Biochemist: The target is a glutaredoxin from Gammaproteobacteria: MSNIIIYTTAYCPYCVHAKRLLDSKTIEYTEISVGSDPTKRADMMQKSQRRTVPQIFNGDTHIGDCMELYGFESDGTLDKLLA

The starting nanobody, numbered sequentially along its chain, is: EVQVVESGGGLVQPGGSLRLSCAASGFTDGTGSRSVAWYRQAPGNQHERVAIILINGNIHYRDSVKGRFTISRDNAKNTGYLQMNSLKSEDTAVYYCATHEDSPDRDDVAIYYWGQGTQVTVSS

Co-folded model of the target and the binder:
Amino acid sequence: MSNIIIYTTAYCPYCVHAKRLLDSKTIEYTEISVGSDPTKRADMMQKSQRRTVPQIFNGDTHIGDCMELYGFESDGTLDKLLA
Amino acid sequence: EVQVVESGGGLVQPGGSLRLSCAASGFTDGTGSRSVAWYRQAPGNQHERVAIILINGNIHYRDSVKGRFTISRDNAKNTGYLQMNSLKSEDTAVYYCATHEDSPDRDDVAIYYWGQGTQVTVSS
Repeated sequence: MSNIIIYTTAYCPYCVHAKRLLDSKTIEYTEISVGSDPTKRADMMQKSQRRTVPQIFNGDTHIGDCMELYGFESDGTLDKLLA
Repeated sequence: EVQVVESGGGLVQPGGSLRLSCAASGFTDGTGSRSVAWYRQAPGNQHERVAIILINGNIHYRDSVKGRFTISRDNAKNTGYLQMNSLKSEDTAVYYCATHEDSPDRDDVAIYYWGQGTQVTVSS
């Protein structure tokens, strides 16, 4: 059972693009907004080693940012990572 | 300013090997680990990613190179590597290394950097 999580902020075009890809695959995910929550931002940074949104996870496994997510889709491996 | 320079390309016979290097410098964001990806483009084709090592160290390969290519990195040197074995004519392409830096000023911008590429030619 997958546990897809995406960290986002408001007015974030790459976040919109990442969610659009997940939606197109009918993936259920939990969106965590970090724009107004320093604790959630710190958690994202600790788990991803990145400061920027979006960051996508399956459970504790970091998948990547928007560009990396689309890269996995392009090379045919994203469905496996999201499973 | 971040600079990315690929090297190690060349002419090789089918079945041969090459080791590509990706030297990166000039990062300002203080990150100790970086994702490294190798892309290639043959004439008339779109760029395709052949291998990636994620910031956390997880590695993924395009199916057509799996078992033949090995990606690695040295975070202390900001250098990535692609060991290419059992090369085939369809591996002929310009190979590009990509890496990133998170913007120091914005939380929704990652800046991706690419080198000029290194030519790999597999020919009898």

Structural biologist: All structures and binding outcomes here are computed predictions, not measurements.

Biochemist: With tyrosine in place of His60 and tryptophan in place of Asp102, does the nanobody lose affinity?

Structural biologist: Yes, predicted affinity falls sharply. In the starting design, His60 in CDR2 rests against target Phe72 and Leu81, while Asp102 in CDR3 forms a salt bridge with target Arg50 and hydrogen bonds to Thr52 and the Arg51 backbone. The variant has no reliable pose, and neither edit can be blamed alone.

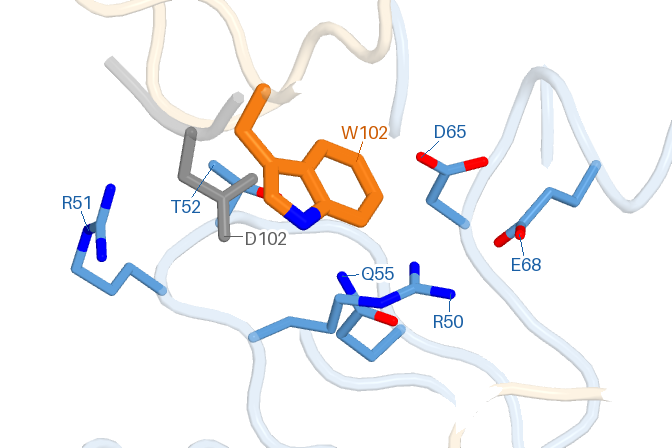
Tryptophan in place of Asp102 near target Arg50, Arg51 and Thr52, with the old side chain gray, the new orange and the target blue. These views use one predicted model apiece and draw its polar contacts as dashes; only those that persist from model to model count as bonds in the text.

Biochemist: Should I expect phenylalanine in place of Thr31, with serine in place of Ile55, to leave binding intact or change it?

Structural biologist: Change it, much for the better in the predictions, making this the best design so far. In CDR1, Thr31 only grazes target Gln49, whereas Phe31 lies against target Arg50, plausibly a good partner for an aromatic ring. Ser55 in CDR2 keeps isoleucine's contacts with both, and its neighbors gain contacts with target Lys47, Ser48 and Ile63. The credit belongs to the pair.

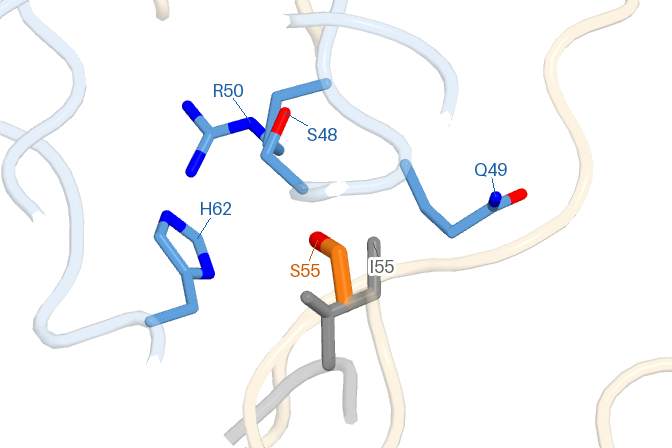
Serine in place of Ile55, near target Ser48, Gln49 and Arg50.

Biochemist: Would glutamate in place of Asp102 outcompete that design?

Structural biologist: No, it is predicted to lose. Glutamate keeps the salt bridge and hydrogen bonds to the target's Arg50 to Thr52 loop, even adding a bond to the Thr52 backbone. The contacts don't explain the loss, though the longer side chain may fit less comfortably.

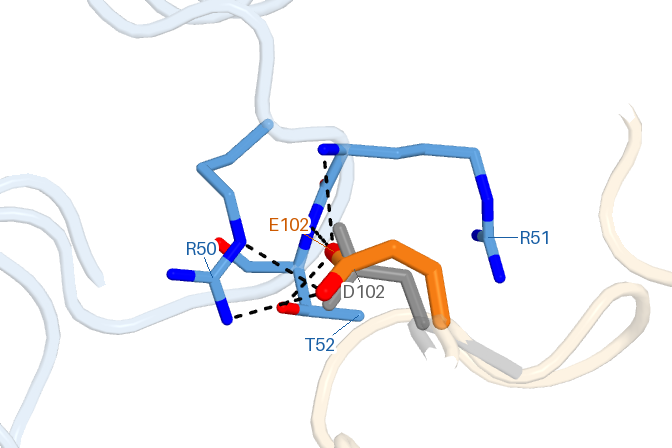
Glutamate in place of Asp102, beside target Arg50, Arg51 and Thr52.

Biochemist: Does tyrosine in place of both Leu54 and Asp102 cost affinity?

Structural biologist: Yes, the computed loss is large. Leu54 in CDR2 normally sits against target Ile63 and Glu68, while Asp102 holds the target's Arg50 loop. Either ring might crowd its site, but no dependable pose emerges to show it.

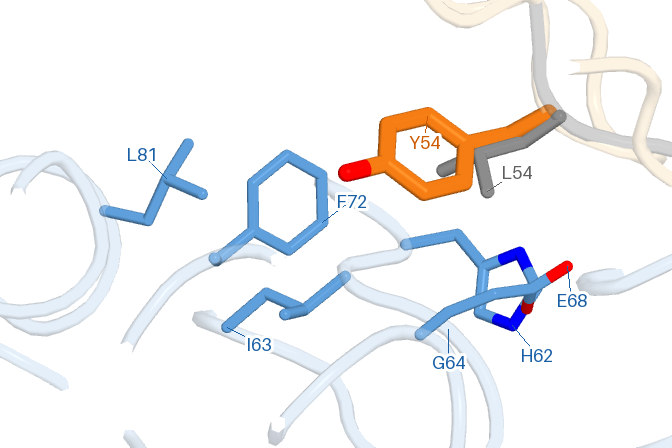
Tyrosine in place of Leu54, overlaid on the earlier design's pose near target Ile63, Glu68 and Phe72.

Biochemist: Should tryptophan in place of Asp107 leave binding intact, or change it?

Structural biologist: Change it, for the worse in the model. This CDR3 position keeps its backbone hydrogen bond with target Val53 and gains contact with Val34, but loses its salt bridge to Arg41. Another bridge, from binder Asp63 to target Lys80, also goes. The ring's bulk may be the difficulty.

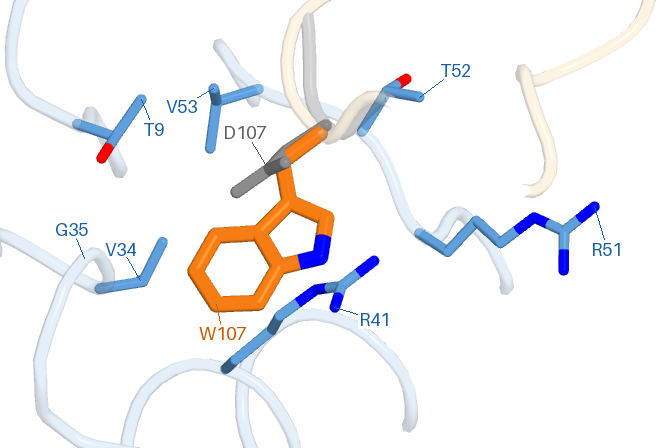
Tryptophan in place of Asp107, near target Val34, Arg41 and Val53.

Biochemist: Would alanine in place of Asp102 outcompete the best design so far?

Structural biologist: No, it is expected to lose badly. Alanine's methyl group cannot make aspartate's salt bridge to target Arg50 or its hydrogen bonds to Arg51 and Thr52. The nanobody has no convincing pose, suggesting those bonds anchor it.

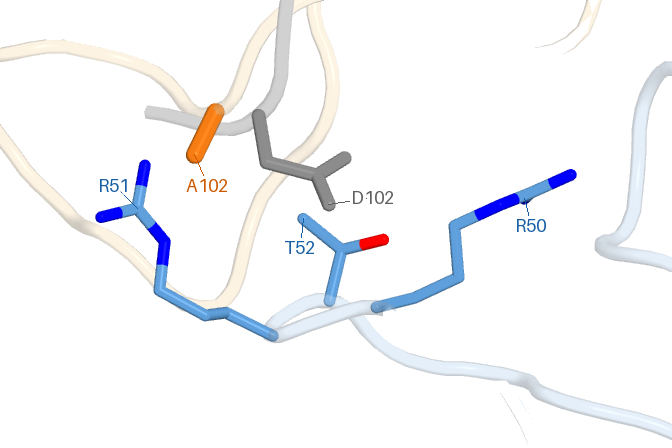
Alanine in place of Asp102, beside target Arg50, Arg51 and Thr52.

Biochemist: Does the design with serine in place of Asn56 lose affinity?

Structural biologist: No, it gains predicted affinity and becomes the best design so far. This CDR2 residue gives up a hydrogen bond to the target's Lys47 backbone and contact with Gln49, but gains a hydrogen bond to His62. Binder Ser55 also now bonds to the target's Ser48 backbone. A smaller polar side chain may let the loop settle better.

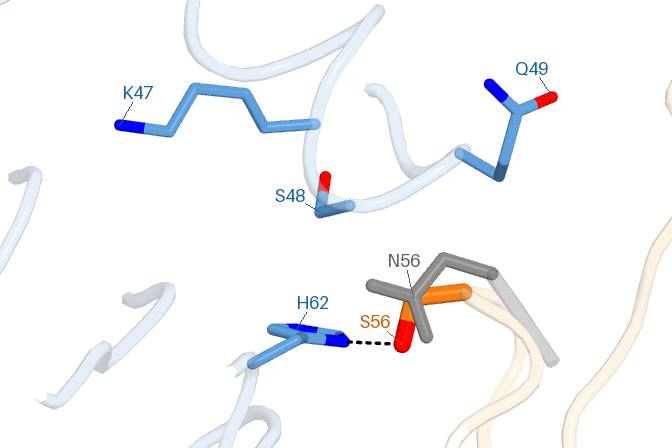
Serine in place of Asn56, near target Lys47, Ser48 and His62.

Biochemist: Should I expect serine in place of Asp107 to alter binding?

Structural biologist: No, modelled binding is about the same, so aspartate stays. Salt bridges to target Arg41 and Arg51 disappear, while the backbone bond with Val53 persists. Charge seems dispensable here.

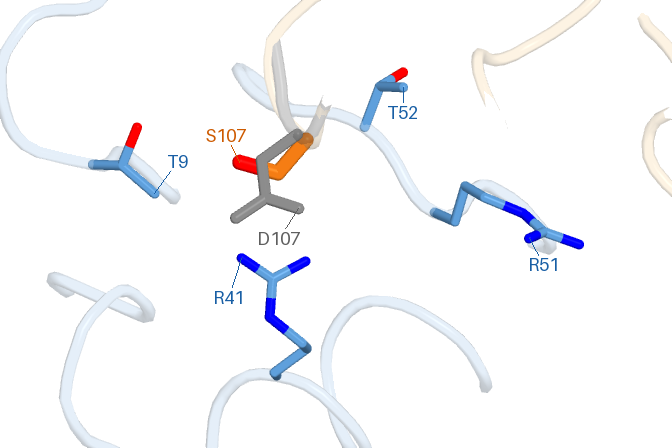
Serine in place of Asp107, near target Arg41 and Arg51.

Biochemist: Would tyrosine in place of Asp102, on its own, beat the best design so far?

Structural biologist: No, it is predicted to fall far behind. Tyrosine touches target Arg51 and Thr52 but loses aspartate's salt bridge and hydrogen bonds. Contacts shift elsewhere too, with binder Phe31 leaving target Arg50 and Arg51. New ones, including binder Ser35 bonding to target Arg50, apparently cannot compensate.

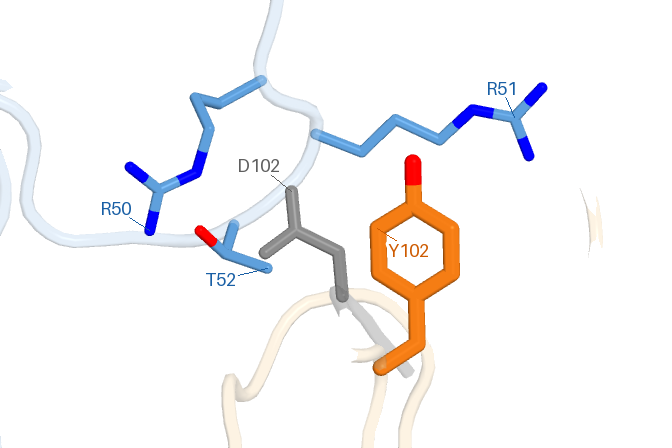
Tyrosine in place of Asp102, beside target Arg50, Arg51 and Thr52.

Biochemist: Is affinity lost with tryptophan in place of Leu54?

Structural biologist: Yes, a great deal by the prediction, and no trustworthy pose remains. Leucine fits against target Ile63 and Glu68, where a strand and a helix probably leave too little room for an indole ring.

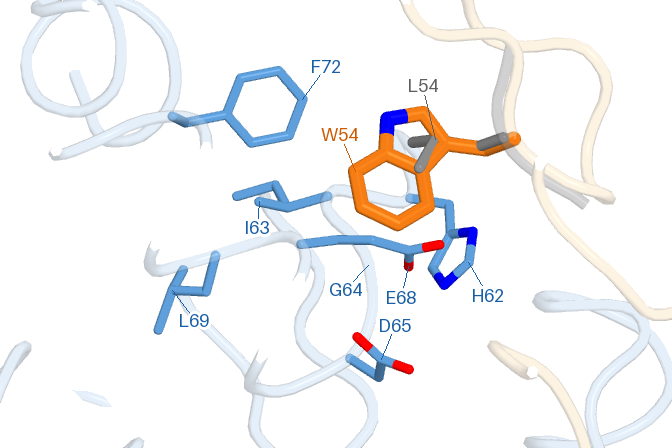
Tryptophan in place of Leu54, overlaid on the earlier design's pose near target Ile63, Glu68 and Phe72.

Biochemist: Will serine in place of Asp108 preserve binding, or change it?

Structural biologist: It is expected to preserve it, and isn't carried forward. Either side chain at this CDR3 position touches target Cys12, which seems not to require a charge. Elsewhere, binder Arg49 gains a hydrogen bond to the target's Glu68 backbone, while binder Ser56 loses its backbone bond with target Ser48.

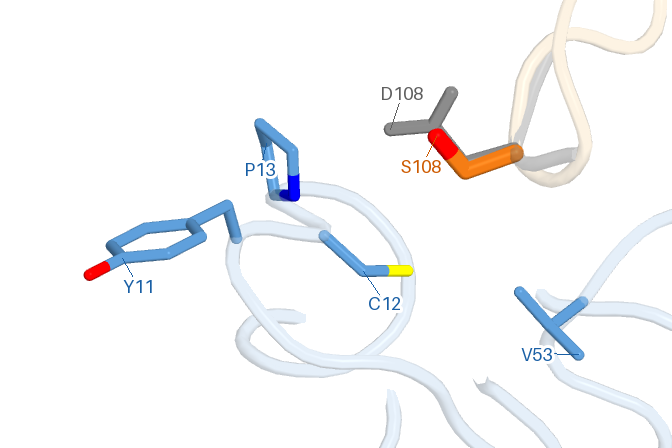
Serine in place of Asp108, near target Tyr11, Cys12 and Pro13.

Biochemist: Would tyrosine in place of Ser56 outcompete the best design so far?

Structural biologist: No, it is predicted to lose by a wide margin. Serine nestles against target Ser48 and His62, hydrogen bonding to the histidine. Tyrosine also has a hydroxyl, but its ring is probably too large, though there is no credible pose to confirm that.

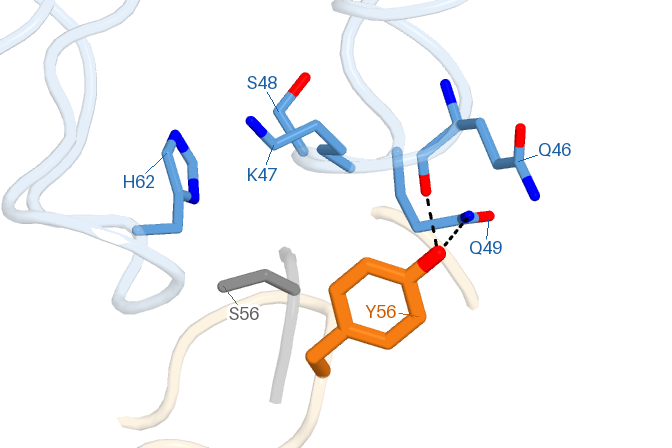
Tyrosine in place of Ser56, near target Ser48 and His62.

Biochemist: Does the design with phenylalanine in place of Asp29 lose affinity?

Structural biologist: No, computed affinity rises, and this becomes the best design so far. Asp29 in CDR1 has no lasting target contact, whereas Phe29 lies against target Arg51, and binder Phe31 now reaches target Met45. The added packing seems to outweigh a lost salt bridge between binder Asp63 and target Lys80.

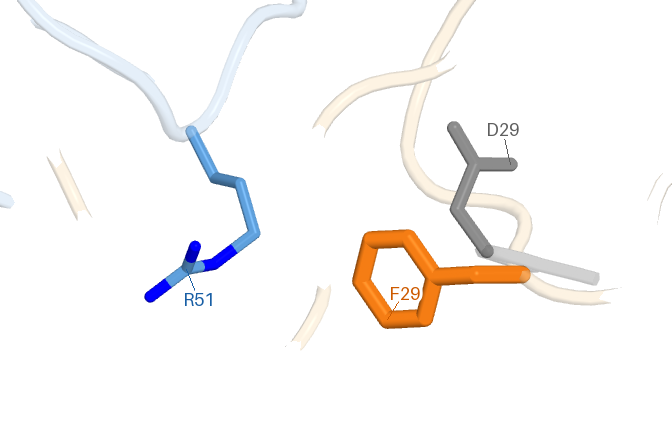
Phenylalanine in place of Asp29, beside target Arg51.

Biochemist: Should valine in place of Ala110 leave binding intact, or change it?

Structural biologist: Leave it intact, by the prediction, so alanine stays. In CDR3, alanine merely brushes target Arg50 and Thr52, and valine adds only glancing contact with Tyr14 and Asp65. Binder Tyr112 loses a hydrogen bond to target Glu68 at no evident cost.

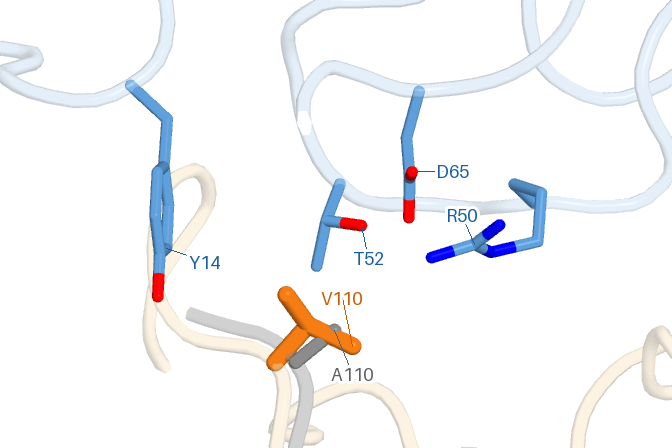
Valine in place of Ala110, near target Tyr14, Arg50, Thr52 and Asp65.

Biochemist: Would glutamate in place of Asp108 outcompete the best design so far?

Structural biologist: Plausibly not; they look evenly matched in the model, and aspartate is kept. Both acids touch target Cys12, and a new contact between binder Asp107 and target Thr9 brings no clear benefit.

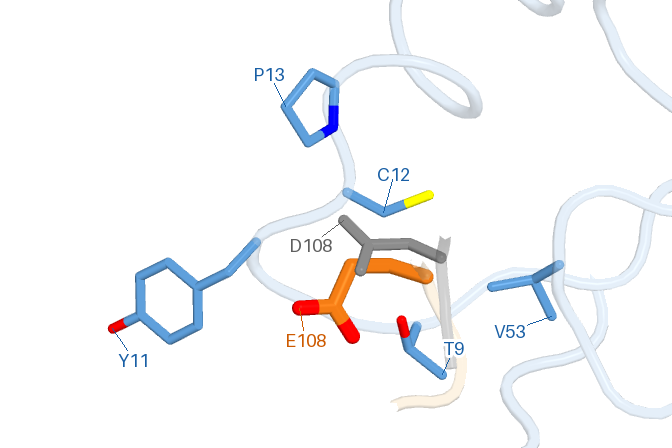
Glutamate in place of Asp108, near target Thr9 and Cys12.

Biochemist: Does histidine in place of Asn58, with isoleucine in place of Asp108, cost affinity?

Structural biologist: Yes, predicted affinity drops steeply. In CDR2, Asn58 hydrogen bonds to the target's His62 backbone; histidine bonds to the Asp60 backbone instead and leans on Thr61 and His62. Ile108 still touches target Cys12. Binder Phe29, Arg106 and Asp107 all lose contacts with target Arg51, although binder Pro104 gains one. That rearrangement may explain the loss, but neither edit is isolated.

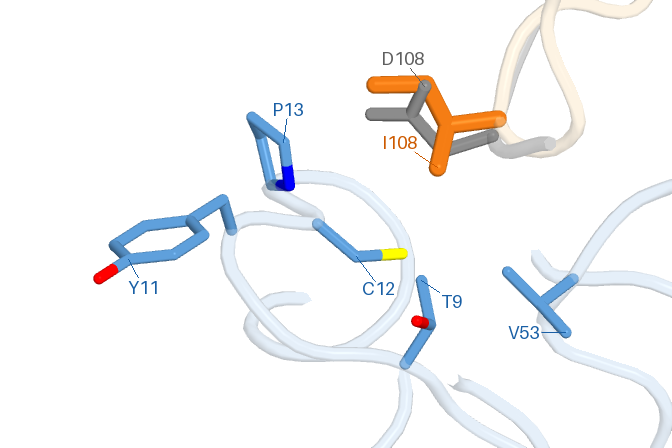
Isoleucine in place of Asp108, near target Cys12, Pro13 and Val53.

Biochemist: Which design is best overall?

Structural biologist: The one with phenylalanine in place of Asp29 and Thr31, and serine in place of Ile55 and Asn56. It has a confidently modelled interface and is predicted to bind far better than the start: EVQVVESGGGLVQPGGSLRLSCAASGFTFGFGSRSVAWYRQAPGNQHERVAIILSSGNIHYRDSVKGRFTISRDNAKNTGYLQMNSLKSEDTAVYYCATHEDSPDRDDVAIYYWGQGTQVTVSS

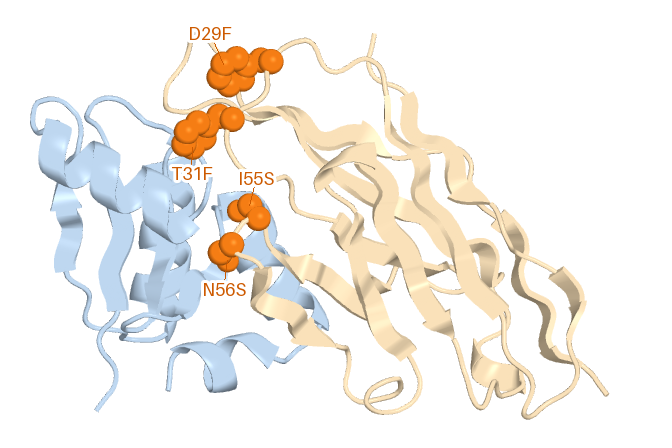
The final complex, with the target pale blue, the binder pale orange and side chains differing from the start as orange spheres.

Biochemist: What does this target want from a binder?

Structural biologist: The predictions favor a firm hold on its Arg50 to Thr52 loop. Binder Asp102 supplies the salt bridge and hydrogen bonds, and even glutamate is a poorer substitute. Aromatic rings at binder positions 29 and 31 cover the target arginines, though the benefit of Phe31 is seen only together with Ser55. In CDR2, the predictions favor a modest hydrophobic residue, Leu54, against target Ile63, and a small polar one, Ser56, against target His62.

Binder position 107 tolerates serine, 108 serine or glutamate, and 110 valine, all without predicted gain. Avoid removing the carboxylate at 102, putting large aromatics at 54, 56, 102 or 107, or combining His58 with Ile108.